A binder to the U6 snRNA-associated Sm-like protein LSm1 faces a mixed surface: β-strands rich in leucine and other nonpolar residues, bordered by loops full of charge. Covering the nonpolar side chains displaces water favorably, but any polar group buried along with them needs a new partner. How can a small protein satisfy both demands?

The target sequence is EKHLVLLRDGRTLIGFLRSIDQFANLVLHQTVERIHVGKKYGDIPRGIFVVRGENVVLLGEIDLEKESDTPLQQVSIEEILEEQRVEQQAKQESEKLKVQALKERGLSVPRADTLDEY

The starting minibinder is GSYRFSIDEVIEALEEMIEEAEDDPELREILKKALKKLKFIKEGYNVRFYFFFFFLRYFLRRR

Backbone model:
């Protein structure tokens, strides 16, 4: 069965679980690192990939017969990296405008946690 | 046998852990990254989770 692995640093791996030991050390094969931006994703091939258990946050089994009610669009790795760059620039610009508006009203600027989205 | 968790159960657990981890910024960042990714996963995948390895350590540490 194809598995989804979420790592401590936020990376997502999708591959076939070959082995798992009692410490959650994983060996995956046909593995991709999947990058998501909006409703798009791109994959970086990783092949056979070994994960130390201390880096695993979540491990789950993907149901390949899932109903597609909100399908994600696969794009090239080049496109997804560009989408990621554009999204980051837009987020930085939005944060800059928010900070300026608060200063114009004489309010305190919140501490910077630019990844604190819901 | 292992327990299976829905993505909604995992999201709820992560939100609670984030609230309880205000004195550990590194842990909060790890959890927030996971929560953000799970929102994408919820929209695109039907996944049942086997383990919360990090989540299990968190509960054991609290005890």
């Amino acid at each position: 069965e194809k598995h989804l692995v979420l790592l401590r640093d936020g990376r997502t791996l999708i591959g076939f679980l070959r082995s798992i030991d009692q410490f959650a050390n994983l060996v995956l094969h046909q593995t991709v690192e999947r990058i998501h931006v909006g409703k798009k994703y791109g994959d970086i091939p990783r092949g056979i990939f070994v994960v130390r258990g201390e880096n695993v946050v979540l491990l789950g089994e993907i149901d390949l017969e899932k109903e597609s009610d909100t399908p994600l669009q696969q794009v090239s790795i080049e496109e997804i990296l560009e989408e990621q760059r554009v999204e980051q620039q837009a987020k930085q610009e939005s944060e800059k405008l928010k900070v300026q508006a608060l200063k114009e009203r004489g309010l305190s600027v919140p501490r910077a946690d630019t990844l604190d989205e819901y | 046998g292992s327990y299976r968790f829905s993505i909604d159960e995992v999201i709820e657990a992560l939100e609670e852990m984030i609230e309880e981890a205000e004195d550990d910024p590194e842990l909060r960042e790890i959890l927030k990254k996971a929560l953000k990714k799970l929102k994408f996963i919820k929209e695109g995948y039907n996944v049942r989770f086997y383990f919360f390895f990090f989540f299990l350590r968190y509960f054991l540490r609290r005890r």

All structures here, and all verdicts on whether binding rises, falls or holds, come from computation rather than measurement. Each mutant is compared with the template, the best design so far, and its mutations are carried forward only if it improves on that template. Mutations always refer to the binder.

## Position 45

Q: Loop residue Y45 lies against target I14 and L72 and hydrogen-bonds to target R34 and H36. Does Y45L weaken or strengthen the predicted association?

A: It strengthens it, and becomes the template. Leucine gives up those contacts for target I62, while binder L38 and I41 reach target L6 and binder E43 reaches target P71. Removing the bulky ring may let the neighboring helix settle closer.

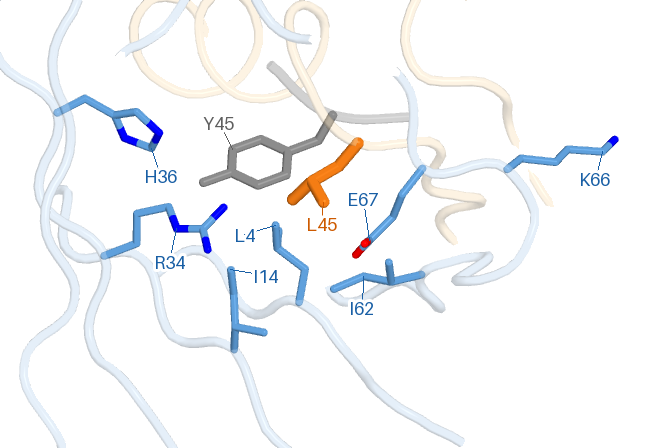
Y45L near target I14, R34, H36 and I62, with the old side chain gray, the new one orange and target residues blue. The close-ups each come from a single predicted structure, whose polar contacts are dashed; the text goes by what most predictions agree on, which may be fewer bonds.

## Position 29

Q: E29, in helix 2, has no stable target contact. In what direction, if any, would E29R move predicted binding?

A: It stays put. Arginine only grazes target L115, so the reversed charge apparently finds little to pair with.

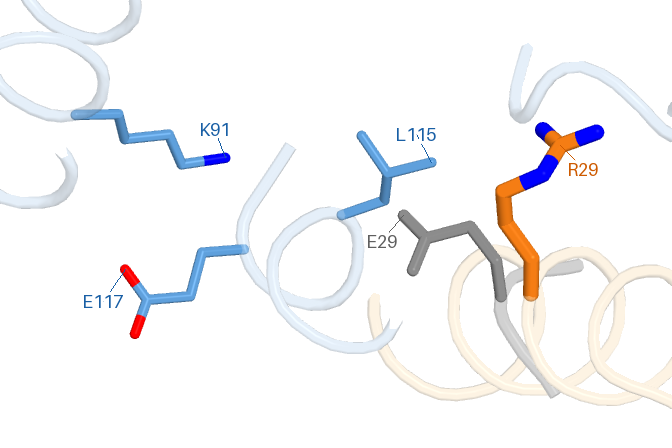
E29R with target K91, L115 and E117.

## Positions 36, 46, 49 and 51

Q: K36 touches target Y118, and N46 touches target D63 and K66. Strand residue F49 covers target L4, L58 and G60, while F51 contacts target L59 through side chain and backbone. Is K36E+N46T+F49L+F51M an improvement or a liability?

A: A large predicted liability. T46 keeps its contacts, but E36 merely brushes target K91, L49 hardly reaches target L59 and G60, and M51 has no steady partner. Binder I41 and E43 also lose packing. Shrinking F49 plausibly hollows the nonpolar interface, though four simultaneous mutations prevent assigning blame.

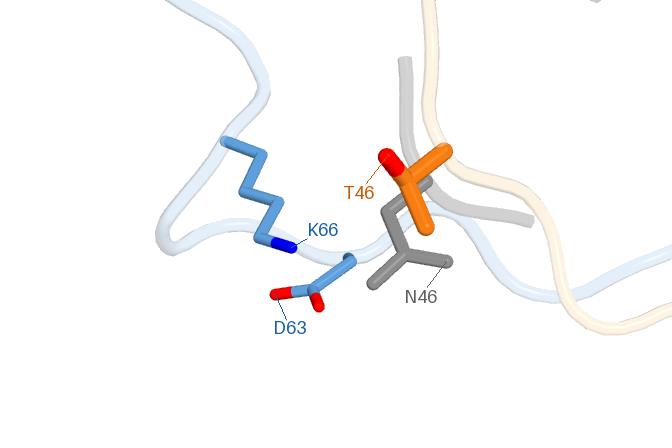
N46T with target D63 and K66.

## Position 54

Q: F54, in helix 3, has no steady target contact in this template. What's the likely effect of F54R?

A: Likely a gain in binding, so it joins the template. Arginine has no steady partner either, but binder F51 now packs against target V56, and binder F53 adds packing and a backbone hydrogen bond to target V57. The benefit seems indirect, perhaps a repositioning of helix 3.

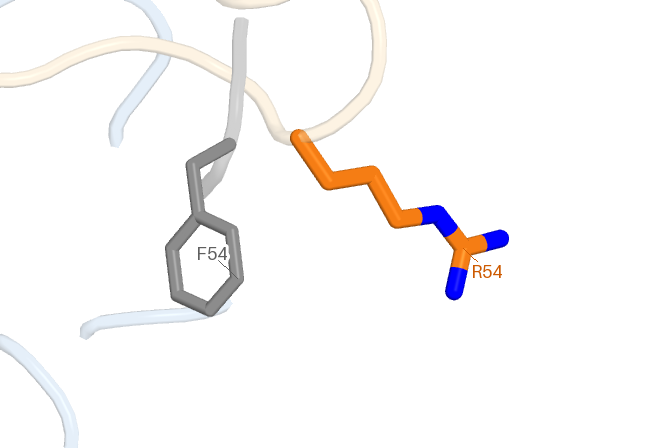
F54R, with no target residue close enough to draw.

## Position 55

Q: Neighboring F55 also lacks a stable contact. Is F55Y predicted to bind worse than the template?

A: No, they're comparable. The added hydroxyl finds no lasting target partner.

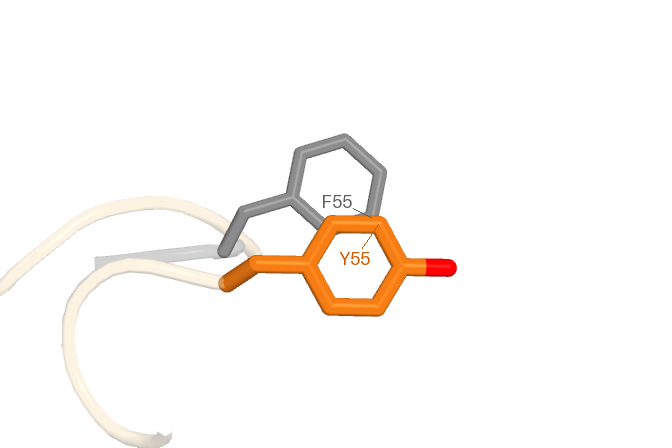
F55Y, with no target residue within drawing range.

## Positions 29, 40, 43 and 51

Q: E29 is unengaged, F40 rests on target H36 and L72, and E43 on target P71 and L72, with a backbone hydrogen bond to target T70. F51 touches target A24, V56 and L59. Does E29R+F40I+E43L+F51P weaken or strengthen the modelled association?

A: It strengthens it, and all four enter the template. R29 meets target D113, I40 keeps the old partners, and L43 adds target K39 to its predecessor's contacts. P51 disengages and binder F53 leaves target V57, while binder F49 gains target L59. Leucine may suit the nonpolar proline and leucine patch better than glutamate, but no single mutation can take the credit.

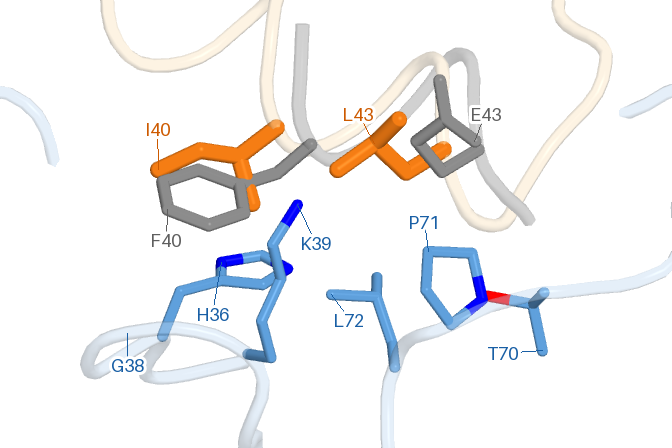
E43L and F40I with target H36, K39, T70, P71 and L72.

## Position 55 on the new template

Q: F55 still has no steady partner. Which way, if any, does F55Y now move predicted binding?

A: Neither way. Tyrosine hydrogen-bonds to target R8 and touches target V57, but an exposed hydrogen bond may simply replace one with water.

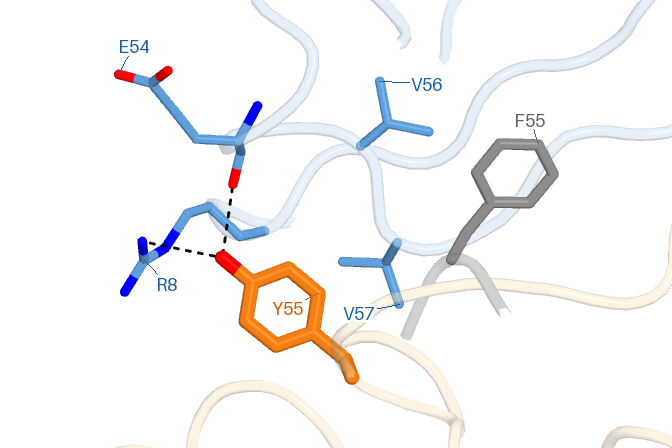
F55Y with target R8 and V57, the old binder laid onto the new pose.

## Position 50

Q: Loop residue Y50 packs against and hydrogen-bonds to target H3 and L59, the latter backbone to backbone. Does Y50R improve binding, or is it a liability?

A: It's neutral in the model. Arginine keeps both hydrogen bonds and trades packing on target H3 for a salt bridge to target E61, apparently an even exchange.

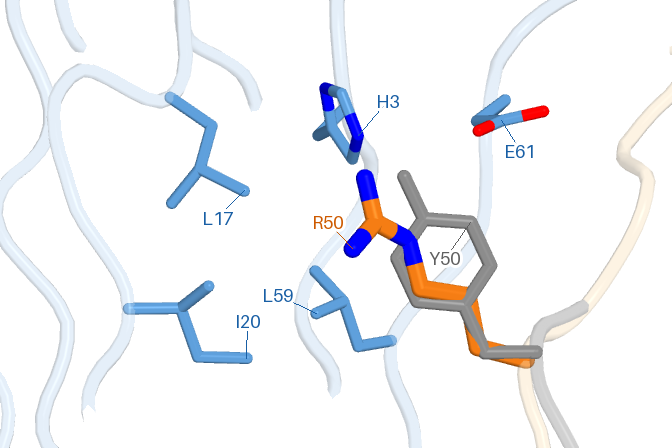
Y50R with target H3, L59 and E61.

## Positions 4, 35, 48 and 63

Q: R4 forms a salt bridge with target E61, while L35 and R63 are unengaged. Strand residue R48 pairs its backbone with target E61 and its charge with target D63, close to the like-charged target K66. What's the likely effect of R4K+L35F+R48Q+R63K?

A: Likely no real change. K4 keeps the bridge, F35 reaches target Y118, and K63 stays free. Q48 retains the backbone bond while shedding both an attraction and a repulsion, which may cancel.

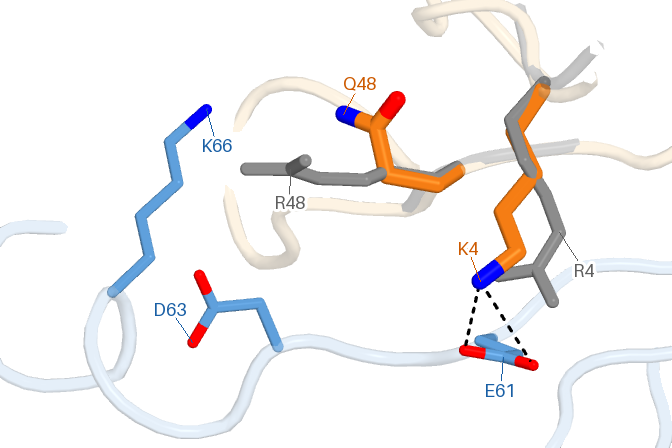
R48Q and R4K with target E61, D63 and K66.

## Position 59

Q: F59, in helix 3, makes no lasting target contact. Is F59L expected to bind worse than the template?

A: No, about equally. Leucine is just as unengaged, suggesting that the ring contributes little.

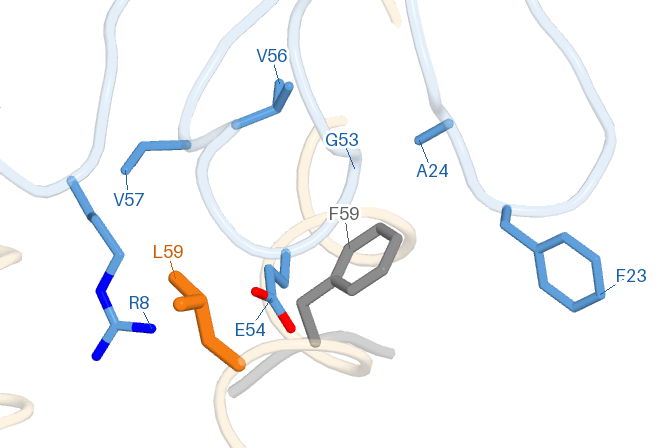
F59L with target R8, F23, V56 and V57.

## Position 33

Q: K33, in helix 2, skims target R8, D9 and D116. Does K33R weaken or strengthen the computed association?

A: It does neither. Arginine hydrogen-bonds to the backbone of target R8 and lies against target D9 and G10, contacts probably too exposed to add much.

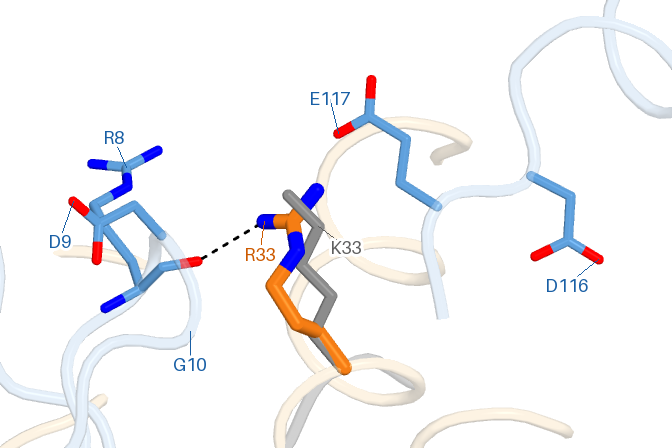
K33R with target R8, D9 and G10.

## Position 32

Q: K32, in the same helix, grazes target Y118. In what direction, if any, would K32W move predicted binding?

A: It stays level. Tryptophan packs against that tyrosine, but a residue at the end of the chain may be too mobile to offer a firm hold.

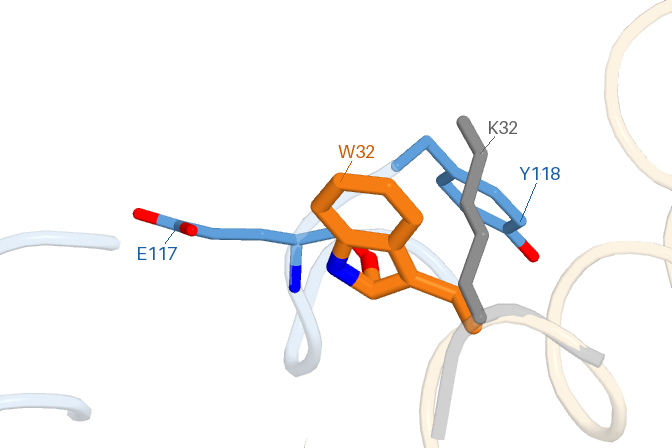
K32W with target E117 and Y118.

## Position 45 again

Q: L45 rests against target I62. Is L45A an improvement or a liability?

A: Neither, by prediction. Alanine touches target E65 instead, and binder G44 and N46 gain backbone bonds to target K66 and L64, while binder V47 and Y50 lose some packing. The earlier gain therefore probably owes more to removing tyrosine than to adding leucine.

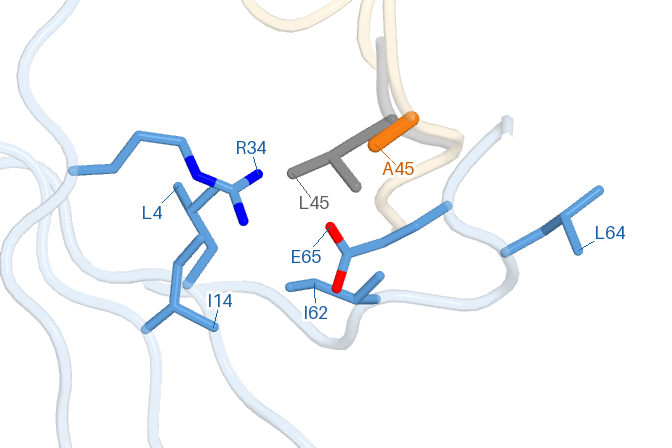
L45A with target I62, L64 and E65.

## Position 15

Q: E15, in helix 1, has no stable target partner. What's the likely effect of E15D?

A: Likely none on binding. Aspartate keeps the charge and stays unengaged. Binder V47 loses target L4, without apparent cost.

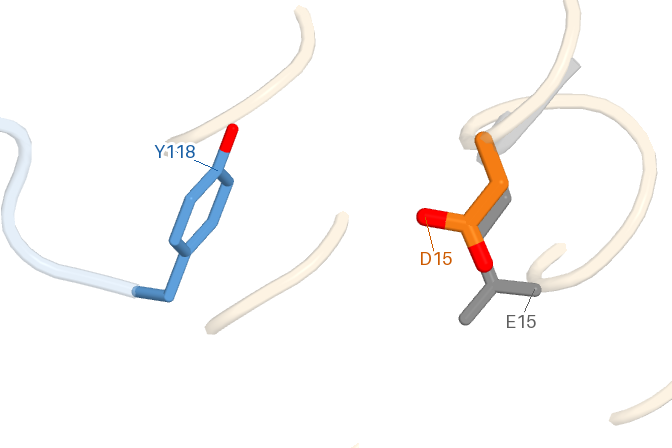
E15D with target Y118.

## Position 34

Q: A34, in helix 2, just reaches target L6 and V57. Is A34Y predicted to bind worse than the template?

A: No, they're comparable. Tyrosine packs against both and against target R8, whose backbone it hydrogen-bonds. Binder R29 and K37 gain polar contacts, but binder E26 and I30 lose target R8, and K37 loses target L6. The ring seems to displace about as much as it adds.

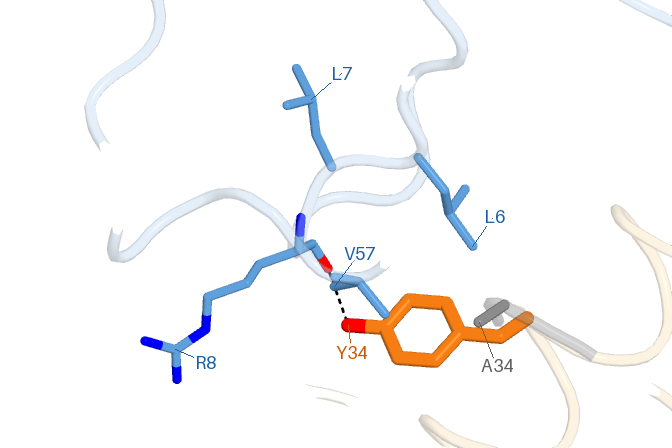
A34Y with target L6, R8 and V57.

## A larger ring at position 55

Q: The template's F55 remains without a stable contact. Does F55W weaken or strengthen the predicted association?

A: Neither. Even tryptophan finds no steady partner, so extra bulk appears unused here.

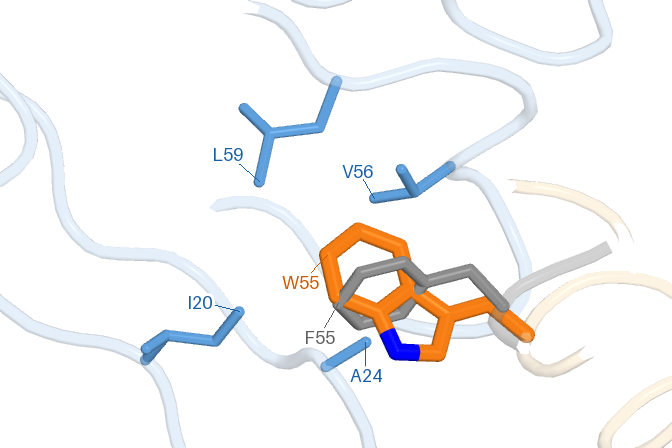
F55W with target A24, V56 and L59.

## A charge at position 59

Q: F59 is likewise unengaged. Which way, if any, would F59E move computed binding?

A: It holds steady. Glutamate makes no lasting contact, and tolerance of both leucine and a charge suggests that this position lies outside the interface.

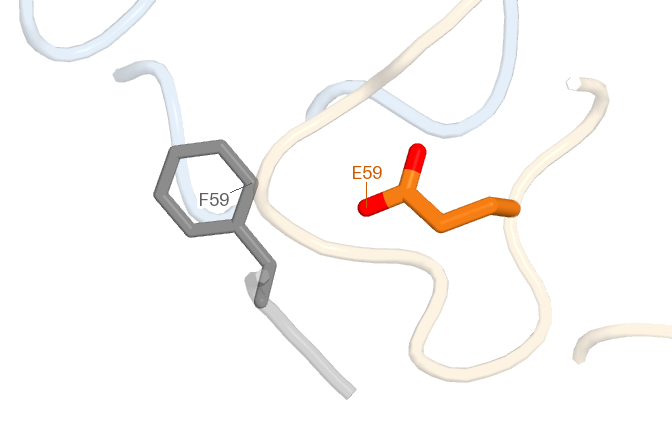
F59E, the old binder laid onto the new pose, with no target residue near enough to draw.

## Positions 4, 32, 35 and 47

Q: R4 bridges to target E61, K32 grazes target Y118, L35 is free, and strand residue V47 sits on target L4 and G60. Is R4N+K32S+L35W+V47F an improvement or a liability?

A: A severe predicted liability. N4, S32 and W35 have no steady partners, and F47 only brushes target E61 and I62. Binder F49 loses target L4, and binder Y50 loses target H3. A ring too large for valine's place may pry the strands apart, though the lost salt bridge or the other mutations could contribute.

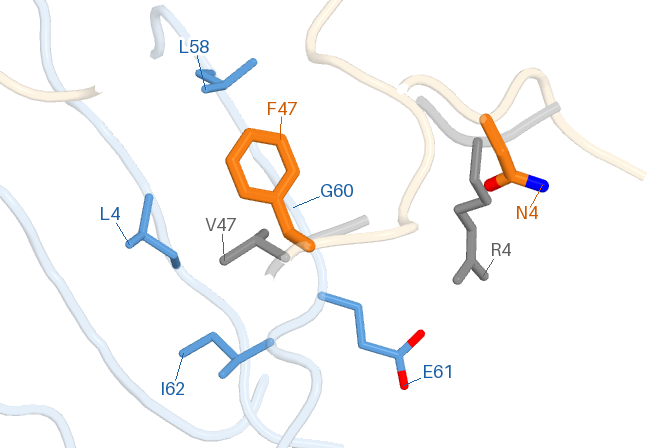
V47F and R4N with target L4, G60, E61 and I62.

## Positions 32, 46, 55 and 56

Q: N46 touches target D63 and K66 and bonds to the former's backbone. K32 grazes target Y118, L56 grazes target V57, and F55 is free. What's the likely effect of K32Y+N46K+F55I+L56W?

A: Likely no real change. K46 keeps the backbone bond and adds another to target L64, while binder K42 and G44 bond to target K66. Y32 is unengaged, and I55 and W56 only skim target V57. The loop apparently has more than one comparable way to lie.

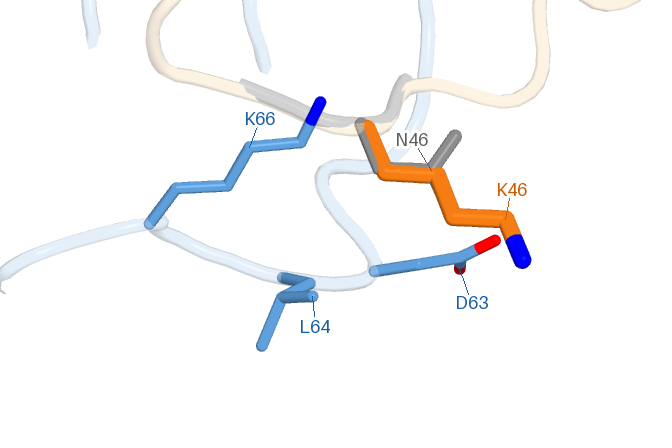
N46K with target D63, L64 and K66.

## What the target asks for

The best design carries E29R+F40I+E43L+Y45L+F51P+F54R. It has a confidently modelled interface and is predicted to bind far better than the starting design.

Its sequence is GSYRFSIDEVIEALEEMIEEAEDDPELRRILKKALKKLKIIKLGLNVRFYPFFRFLRYFLRRR

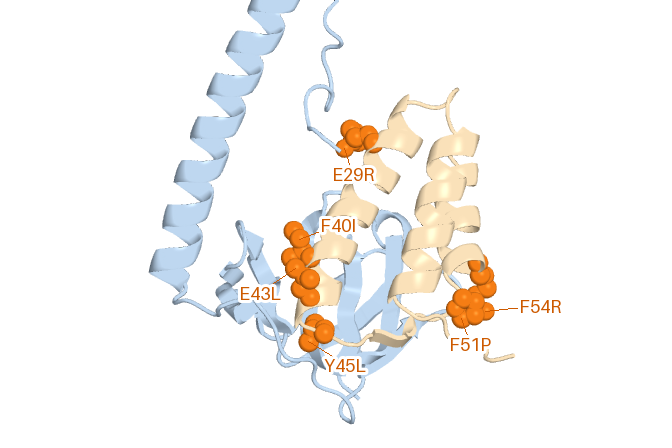
The final complex, target pale blue and binder pale orange, with side chains that differ from the start as orange spheres.

The predictions favor a binder that pairs backbones with the target: binder positions 46, 48 and 50 hydrogen-bond to target D63, E61 and L59, and each tolerates another polar side chain. Between them, compact V47 and aromatic F49 cover target L4 and G60, with F49 also reaching target L58 and L59. Nonpolar binder V10, L38 and I41 extend that cover. The best design places aliphatic residues at binder positions 40 and 43, against target L72, and a positive charge at position 4, beside target E61.

At binder position 45 the predictions favor leucine or alanine over tyrosine, and at 54 arginine over phenylalanine. Extra contacts from binder positions 32, 33, 34 and 55 bring no predicted gain. The changes to avoid are enlarging V47 and shrinking F49, since each accompanies a large predicted loss, although neither is tested alone.